# Mutating a nanobody against an SGNH hydrolase-type esterase

The target is an SGNH hydrolase-type esterase domain-containing protein from Bacillota.

Target sequence: MKIICFGDSNTWGYDPRSYLGERYPKDVRWTGLLSALPRLEVVNCGVNGRTIPNTPARVSAACAELGRYLPADVLLVMLGGNDLLCSPDFRAENVAERMERFLRDALPRLEPGRTLLVSPPPMRPGAWVDEERLITESARLGECLARTAEVLGLEFADAAAWAPGLCFDGVHLDEAGHRAVFEGVRRALGL

Starting nanobody, numbered sequentially along the chain: EVQLVESGGGLVQAGGSLRLSCAASGSIFSKNVMGWYRQAPGKQRVVVASISTSGFTFYSNSVKGRFTISRDNAKNTVYLQMNSLKPEDTAVYYCWLSNEPTDNYWGQGTQVTVSS

The two are predicted to dock like this:
């Protein structure tokens, strides 16, 4: 089974406690834990700071990036947190609308065997999460993205249900959080 | 393209106090986070305290109640008041600025040594 994980810094495995902004080791980050399962090939397409592709050029670039690893049995998409962080007026509905537009364009081009949409971990108070909107709207992403998955006929999982641990910044997974995401993704995929 | 200049480290006896300061210059975003990491010999560099431009603070459990972080946004300067110092606080302290959650800059570090 080949899985492509399309995501941001929480997929890439960014460790904000490292002085160089380094990556968690492969045996700590959830994509690496997943790749240790028998007969599983995991392609980590996480990029620090990634938002949902929202222009024709950005969608084409995402499809070209992912296309290098096709065919794939599963495309896993976990994005939306940076959309809230980078767009001060954004609410969960804006993120979900952006996700729907992206996937309607990208999925016919990519044709993965399965698509799993994962709502990202809700934000908590922290160094980068100092306003109510980020806490409130990130908590609502699961509800909104579940509707997006339903409309598009996709499989869905909500990282909020896994209670993943976060670092001091209120945004990035800690080691326990990476393990919680690994276990949740494993179950969602029937592995 | 962010420069960070620390000052205020040194040698102090247990129970004493020190004040660190750090001035940032260069390409600094209007919303940012400043703070301090520290690295003891043979250990990982870890976050000590942070403060956002809106004044939201974070303290690691090991320093909460003893250390106070503050900032002057007009000068892009962060301060760490360290009271009730313990030998376990001995480390190189690094000033830190983050323009975006994954875009970080560190100073050269200043030694703090707490003797028993």
């Amino acid at each position: 089974m080949k899985i492509i994980c399309f995501g941001d810094s929480n997929t890439w495995g960014y460790d904000p406690r490292s002085y160089l902004g380094e990556r968690y080791p492969k045996d700590v980050r959830w994509t690496g834990l997943l790749s240790a399962l028998p007969r599983l090939e995991v392609v980590n397409c996480g990029v620090n700071g990634r938002t949902i592709p929202n222009t024709p050029a950005r969608v084409s670039a995402a499809c070209a990036e992912l296309g290098r690893y096709l065919p794939a049995d599963v495309l896993l998409v976990m994005l939306g947190g940076n959309d809230l962080l980078c767009s001060p007026d954004f609410r969960a509905e804006n993120v979900a609308e952006r996700m729907e537009r992206f996937l309607r364009d990208a999925l016919p081009r990519l044709e993965p065997g399965r698509t799993l949409l994962v709502s990202p971990p809700p934000m908590r108070p922290g160094a980068w999460v100092d306003e109510e909107r980020l806490i409130t709207e990130s908590a609502r992403l699961g509800e909104c993205l579940a509707r997006t998955a339903e409309v598009l006929g996709l499989e869905f999982a909500d990282a909020a249900a896994w209670a993943p641990g976060l670092c001091f910044d209120g945004v990035h997974l800690d080691e326990a959080g990476h393990r919680a995401v690994f276990e949740g993704v494993r179950r969602a995929l029937g592995l | 393209e962010v420069q960070l200049v620390e000052s205020g480290g040194g040698l102090v006896q247990a129970g004493g106090s020190l004040r660190l300061s750090c001035a940032a210059s260069g390409s600094i975003f209007s919303k940012n986070v400043m703070g301090w990491y520290r690295q003891a010999p043979g250990k990982q560099r870890v976050v000590v305290a942070s403060i956002s431009t809106s004044g939201f603070t974070f303290y690691s459990n090991s320093v909460k109640g003893r250390f106070t972080i503050s900032r002057d946004n007009a000068k892009n300067t962060v301060y760490l008041q360290m009271n009730s110092l313990k030998p376990e606080d001995t480390a190189v302290y690094y000033c830190w600025l983050s323009n975006e959650p994954t875009d970080n800059y560190w100073g050269q570090g200043t030694q703090v040594t707490v003797s028993s």

Every structure and binding effect here is inferred by computation rather than observed.

## Ser50 to Asp, Ser98 to His, Pro101 to Gln

Problem: Could these three mutations boost the nanobody's binding?

Solution: No, they likely reduce it sharply. In the starting design, our first parent, Ser98 and Pro101 of CDR3 rest against target Trp128. Ser98 also hydrogen-bonds to it, while the Pro101 backbone bonds to target Tyr14. Binder Ser50 only grazes the surface. The mutant cannot be placed reliably on the target, and no single mutation can be blamed.

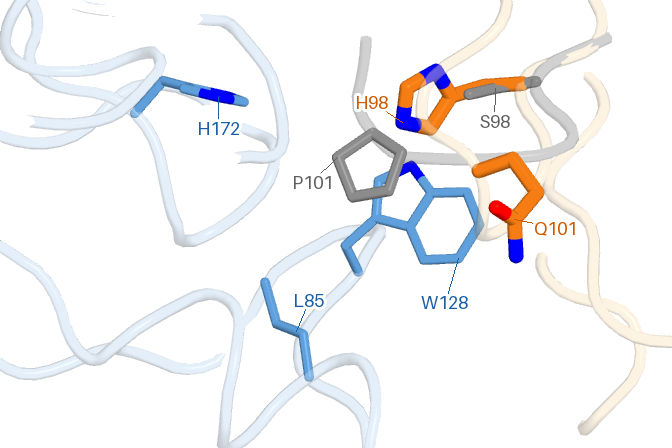
Ser98 to His and Pro101 to Gln, overlaid on the parent's pose, with old side chains gray, new ones orange, and target Leu85, Trp128 and His172 blue. Only one of the repeated predictions is pictured each time, with dashes for its possible hydrogen bonds; the description keeps to bonds found in a majority of the models.

## Ser54 to Arg

Problem: What does Ser54 to Arg, in CDR2, do to the strength of the complex?

Solution: It is predicted to strengthen it. Serine hydrogen-bonds to target Asp130, whereas arginine lies along Asp130 and Glu131 and forms a salt bridge with the latter. Its reach and positive charge plausibly suit this acidic patch. This mutant becomes the parent.

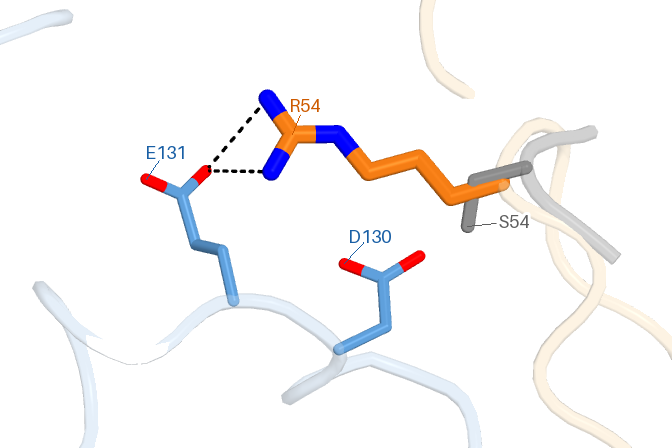
Ser54 to Arg beside target Asp130 and Glu131.

## Lys31 to Asp

Problem: Can you tell whether Lys31 to Asp, in CDR1, leaves binding better or worse?

Solution: Far worse, by prediction. The lysine leans on target Trp128 and forms salt bridges with Asp130 and Glu131. No dependable structure emerges for the mutant, but aspartate would presumably turn that attraction into repulsion.

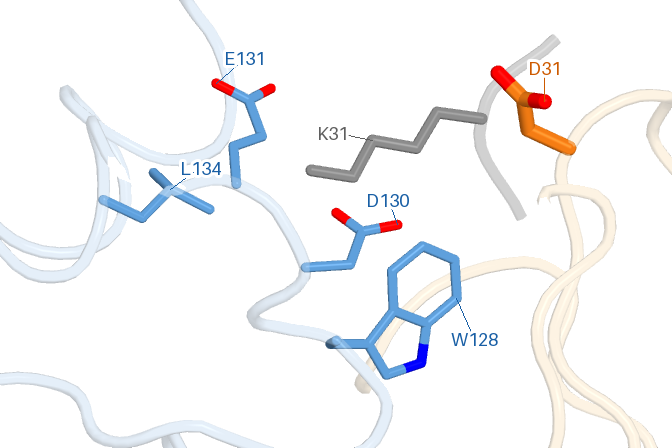
Lys31 to Asp with target Trp128, Asp130, Glu131 and Leu134.

## Asn99 to Phe, Glu100 to Thr

Problem: If the parent acquires this CDR3 pair, which way does binding move?

Solution: Downward, most likely. Both positions merely brush target Trp128, before and after. Elsewhere, binder Ser98 gains a hydrogen bond to that ring, but Lys31 loses its salt bridge to target Asp130. Framework Arg45 and Val47 also lose backbone hydrogen bonds to target Tyr19 and Arg17, so the cost may be indirect.

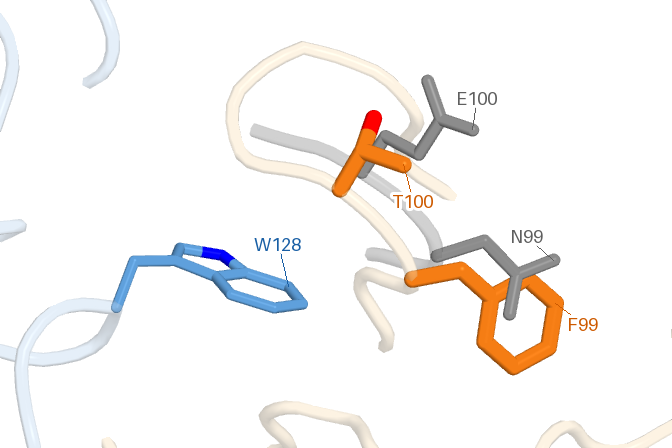
Asn99 to Phe and Glu100 to Thr near target Trp128.

## Phe56 to Asp, Thr102 to Ser

Problem: Could these two mutations tighten the binder's hold?

Solution: No, they likely loosen it greatly. The parent's Phe56 covers target Pro125, Gly126 and Asp130, and its Thr102 nestles against target Tyr14 and Asn48. The mutant's placement is uncertain. Putting an acid beside Asp130 may hurt, as may removing threonine's methyl group.

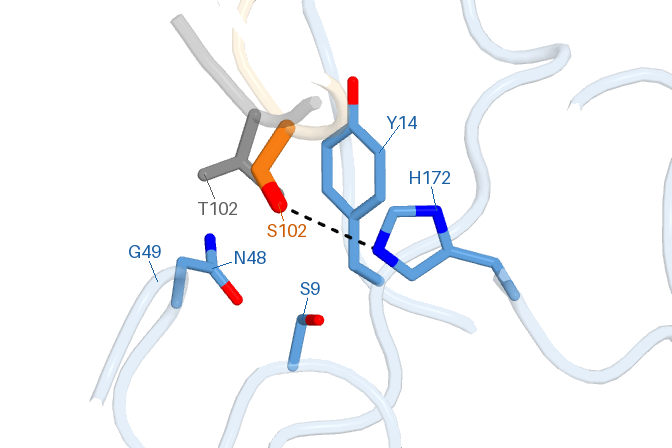
Thr102 to Ser among target Ser9, Tyr14, Asn48, Gly49 and His172.

## Phe29 to Pro

Problem: How does Phe29 to Pro, in CDR1, affect the strength of the complex?

Solution: It is expected to weaken it. Neither residue keeps steady contact with the target. However, nearby binder Lys31 loses its salt bridge to target Asp130, even as binder Ser98 gains its hydrogen bond to Trp128. Proline restricts the backbone and may reshape the loop that presents the lysine.

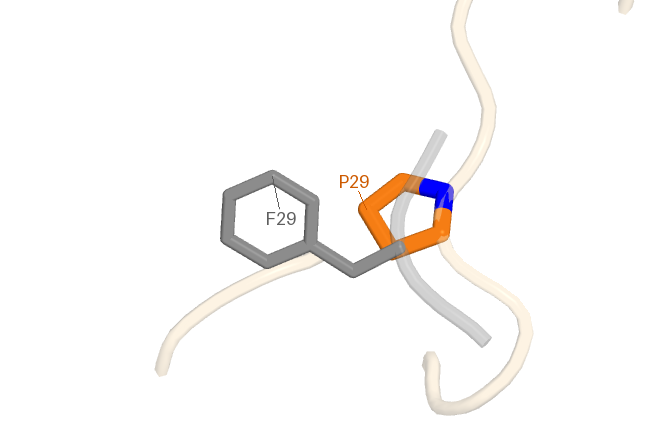
Phe29 to Pro, with no target residue close enough to draw.

## Ser50 to Thr, Glu100 to Asp, Thr102 to Asp

Problem: Does this trio leave the mutant binding better or worse than the parent?

Solution: Much worse, as computed. Locally it looks productive: binder Thr50 meets target Phe168, and Asp102 keeps target Asn48 while hydrogen-bonding to His172 and the Gly49 backbone. Binder position 100 stays peripheral. Yet the packing on target Tyr14 disappears, along with the backbone bonds of framework Arg45 and Val47 and the packing of binder Ser52 on target Asp130. The new hydrogen bonds may not repay these losses and the cost of stripping water from a charge.

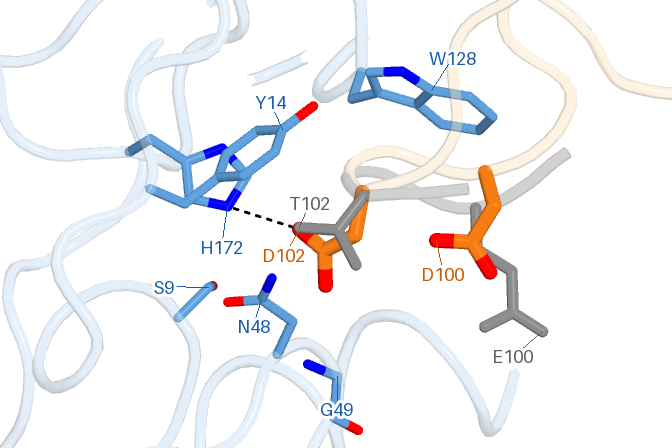
Thr102 to Asp and Glu100 to Asp with target Tyr14, Asn48, Gly49, Trp128 and His172.

## Arg54 to His, Glu100 to Thr, Pro101 to Arg

Problem: Suppose the parent takes on all three: where does binding go?

Solution: Steeply downward, most likely. With no trustworthy arrangement for the mutant, we can reason only from the parent. Histidine, usually neutral, would probably forfeit the salt bridge to target Glu131, while a flexible arginine replaces the compact proline lying against target Trp128.

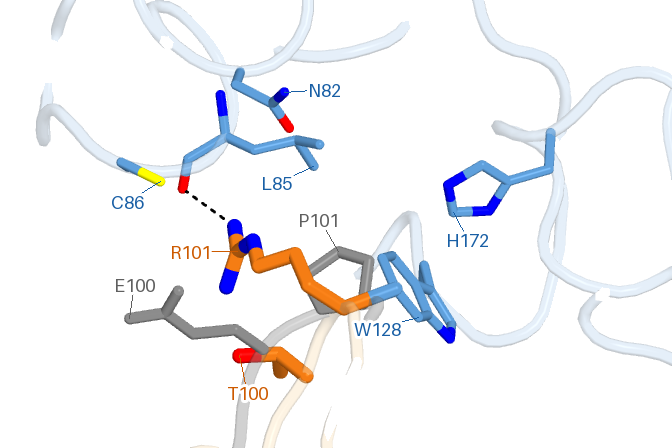
Pro101 to Arg and Glu100 to Thr with target Asn82, Leu85, Cys86, Trp128 and His172.

## Phe58 to Ile, Glu100 to Thr

Problem: Could this pair raise the binder's affinity?

Solution: Yes, it likely does. Binder position 58, in CDR2, shifts its packing from target Phe168 to Gly126, while Thr100 only skims target Trp128, as glutamate does. Binder Ser98 gains its hydrogen bond to that ring, although framework Tyr37, Arg45 and Val47 lose theirs to the target backbone. A smaller, branched side chain may fit better at 58, but neither mutation is tested alone. Both pass into the new parent.

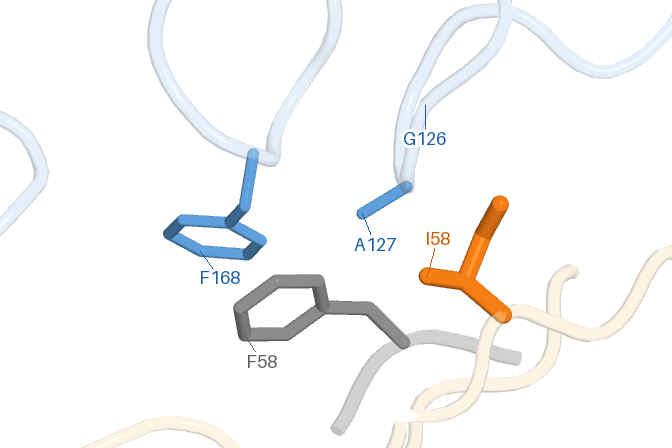
Phe58 to Ile beside target Gly126, Ala127 and Phe168.

## Asn99 to Ser

Problem: What does Asn99 to Ser do to the strength of the complex?

Solution: Nothing notable is predicted. Both small polar residues hardly reach target Trp128. Binder Tyr37 recovers its hydrogen bond to the backbone of target Pro16 without evident benefit, and the parent keeps Asn99.

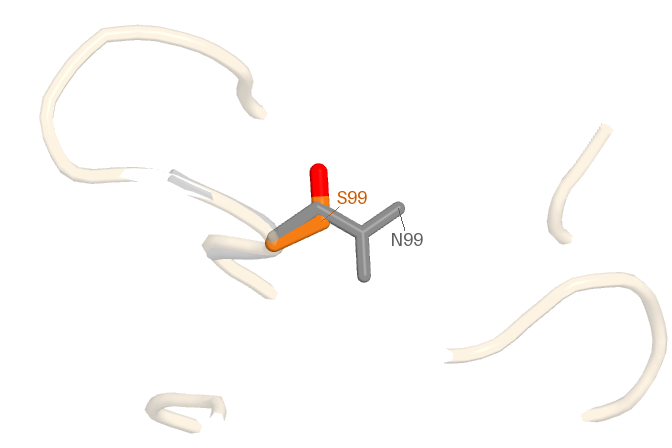
Asn99 to Ser, with no target residue near enough to show.

## Asn99 to Phe

Problem: Would you say Asn99 to Phe alone leaves binding better or worse?

Solution: Far worse, in the prediction. The contacts do not explain it: phenylalanine, like asparagine, scarcely meets target Trp128, and binder Tyr37 and Arg54 even gain interactions. Perhaps CDR3 accommodates a bulky hydrophobic ring poorly here.

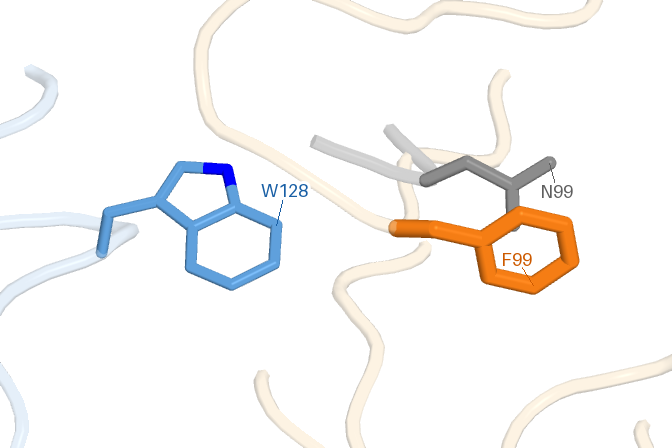
Asn99 to Phe near target Trp128.

## Ile28 to Leu, Asn99 to Phe

Problem: If the parent acquires both mutations, which direction does binding take?

Solution: Sharply downward, most likely. Binder position 28 has no lasting target contact with either residue, and 99 stays at the fringe of target Trp128. Binder Phe56 gains packing on target Gly126, which cannot explain a decline. Phe99 is the likelier cause, given its effect alone.

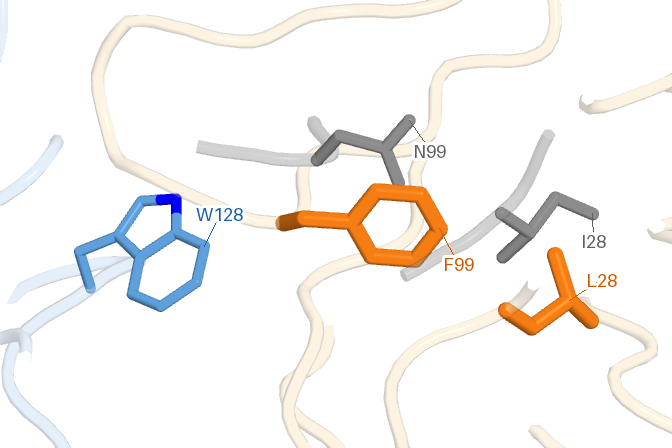
Asn99 to Phe and Ile28 to Leu, with target Trp128.

## Arg54 to Ser, Ile58 to Val, Asp103 to Leu

Problem: Could these three mutations boost binding?

Solution: Yes, they likely do. Binder Val58 touches both target Gly126 and Phe168, where isoleucine reaches only Gly126. In this parent, Arg54 rests on target Asp130 without its earlier salt bridge, so serine may sacrifice little in restoring a hydrogen bond there. Binder position 103 makes no steady contact either way. The credit cannot be divided, and all three carry forward.

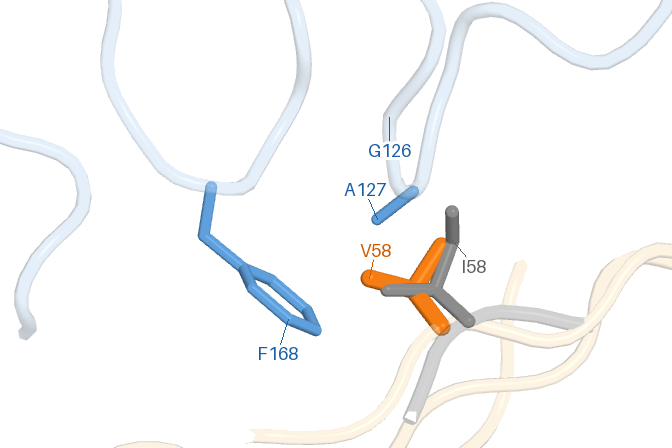
Ile58 to Val beside target Gly126, Ala127 and Phe168.

## Lys31 to Ile, Ser98 to Met

Problem: What do these hydrophobic replacements do to the complex?

Solution: They are predicted to weaken it greatly. Binder Ile31 loses the salt bridges to target Asp130 and Glu131 and hardly reaches Trp128. Binder Met98 still lies against that ring but lacks serine's hydrogen bond. Contacts around target Phe168 also rearrange. Hydrophobic bulk seems a poor substitute for these polar pairings.

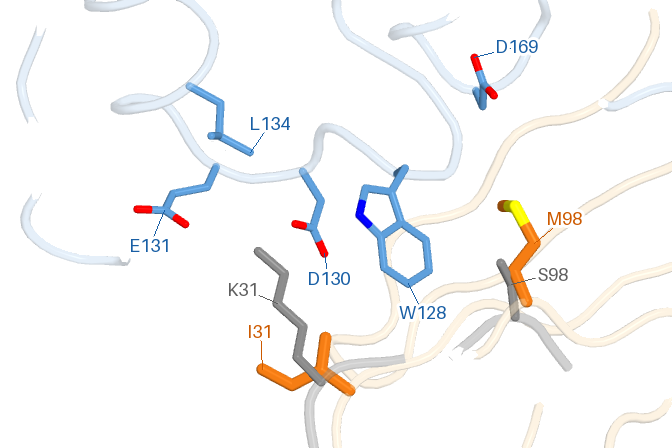
Lys31 to Ile and Ser98 to Met with target Trp128, Asp130 and Glu131.

## Val58 to Trp

Problem: Does Val58 to Trp leave binding better or worse than in the parent?

Solution: Worse, as modelled. Tryptophan keeps target Phe168 but loses Gly126. Binder Ser50 also leaves Phe168, although binder Trp96 and Tyr37 gain packing. Like the original phenylalanine, this large ring misses Gly126, suggesting that a compact side chain fits better.

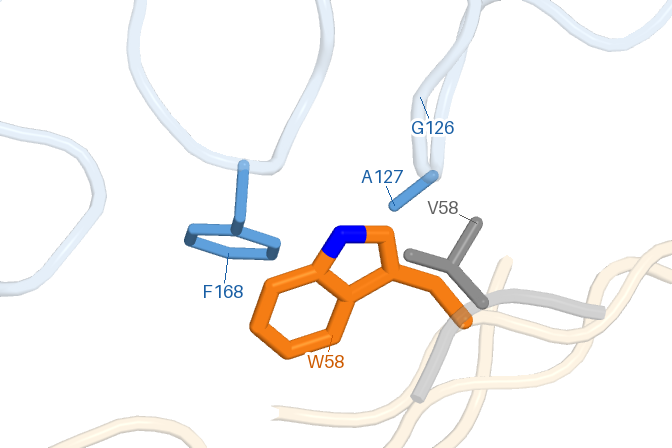
Val58 to Trp beside target Gly126, Ala127 and Phe168.

## Val33 to Phe, Ser50 to Tyr, Thr102 to Met

Problem: Imagine the parent with these three larger residues: which way does binding move?

Solution: Far downward, most likely. The parent's Val33 already fits against target Ala127 and Trp128, its Ser50 against Phe168, and its Thr102 against Tyr14 and Asn48. Crowding is plausible, but the mutant yields no reliable complex to inspect.

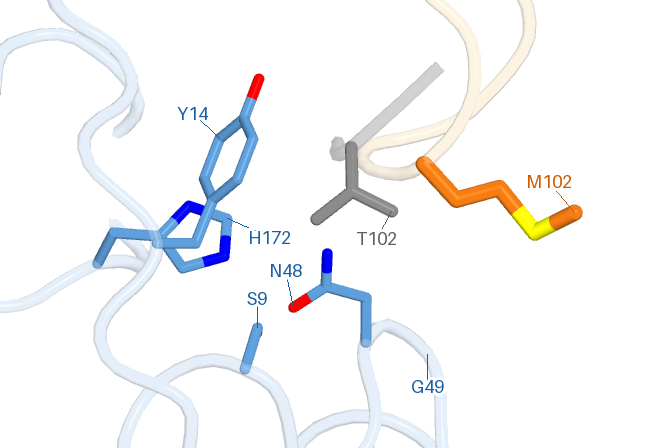
Thr102 to Met, overlaid on the parent's pose, with target Tyr14, Asn48 and His172.

## What this target wants from a binder

The best design overall is the mutant made by Arg54 to Ser, Ile58 to Val and Asp103 to Leu: EVQLVESGGGLVQAGGSLRLSCAASGSIFSKNVMGWYRQAPGKQRVVVASISTSGFTVYSNSVKGRFTISRDNAKNTVYLQMNSLKPEDTAVYYCWLSNTPTLNYWGQGTQVTVSS

Its net changes from the start are Phe58 to Val, Glu100 to Thr and Asp103 to Leu. It is predicted to bind far better, through a confidently modelled interface.

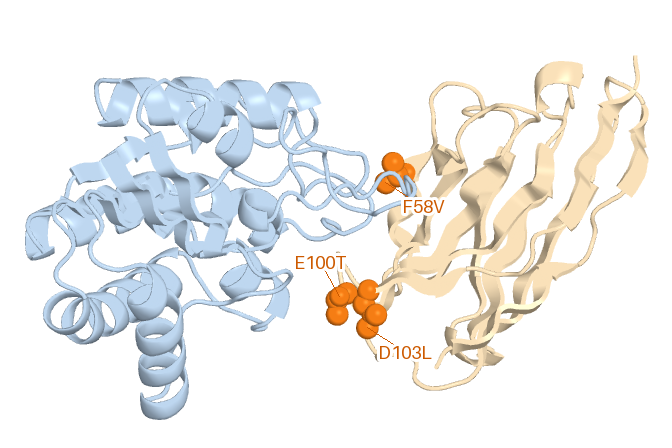
The whole final complex, target pale blue and binder pale orange, with side chains that differ from the start as orange spheres.

At the target's acidic Asp130 and Glu131, the predictions favor positive charge and hydrogen-bond donors. Binder Lys31 bridges both, while Ser52 and Ser54 bond to Asp130 and Phe56 rests against it. Arginine also serves at 54.

Around target Trp128, they favor compact binder residues: Val33, Pro101 and the hydrogen-bonding Ser98. Target Phe168 is met by binder Val47, Ser50 and a small, branched hydrophobic residue at 58 that also reaches target Gly126. Binder Thr102 and Asn104 hold target Tyr14, with framework Tyr37 and Trp106 engaging the same loop.

The predictions argue against an acid at binder position 31, proline at 29, tryptophan at 58 and phenylalanine at 99. Acids at 56 or 102 and extra bulk at 33, 50, 98, 101 or 102 also look unpromising, though that evidence comes only from combined mutations.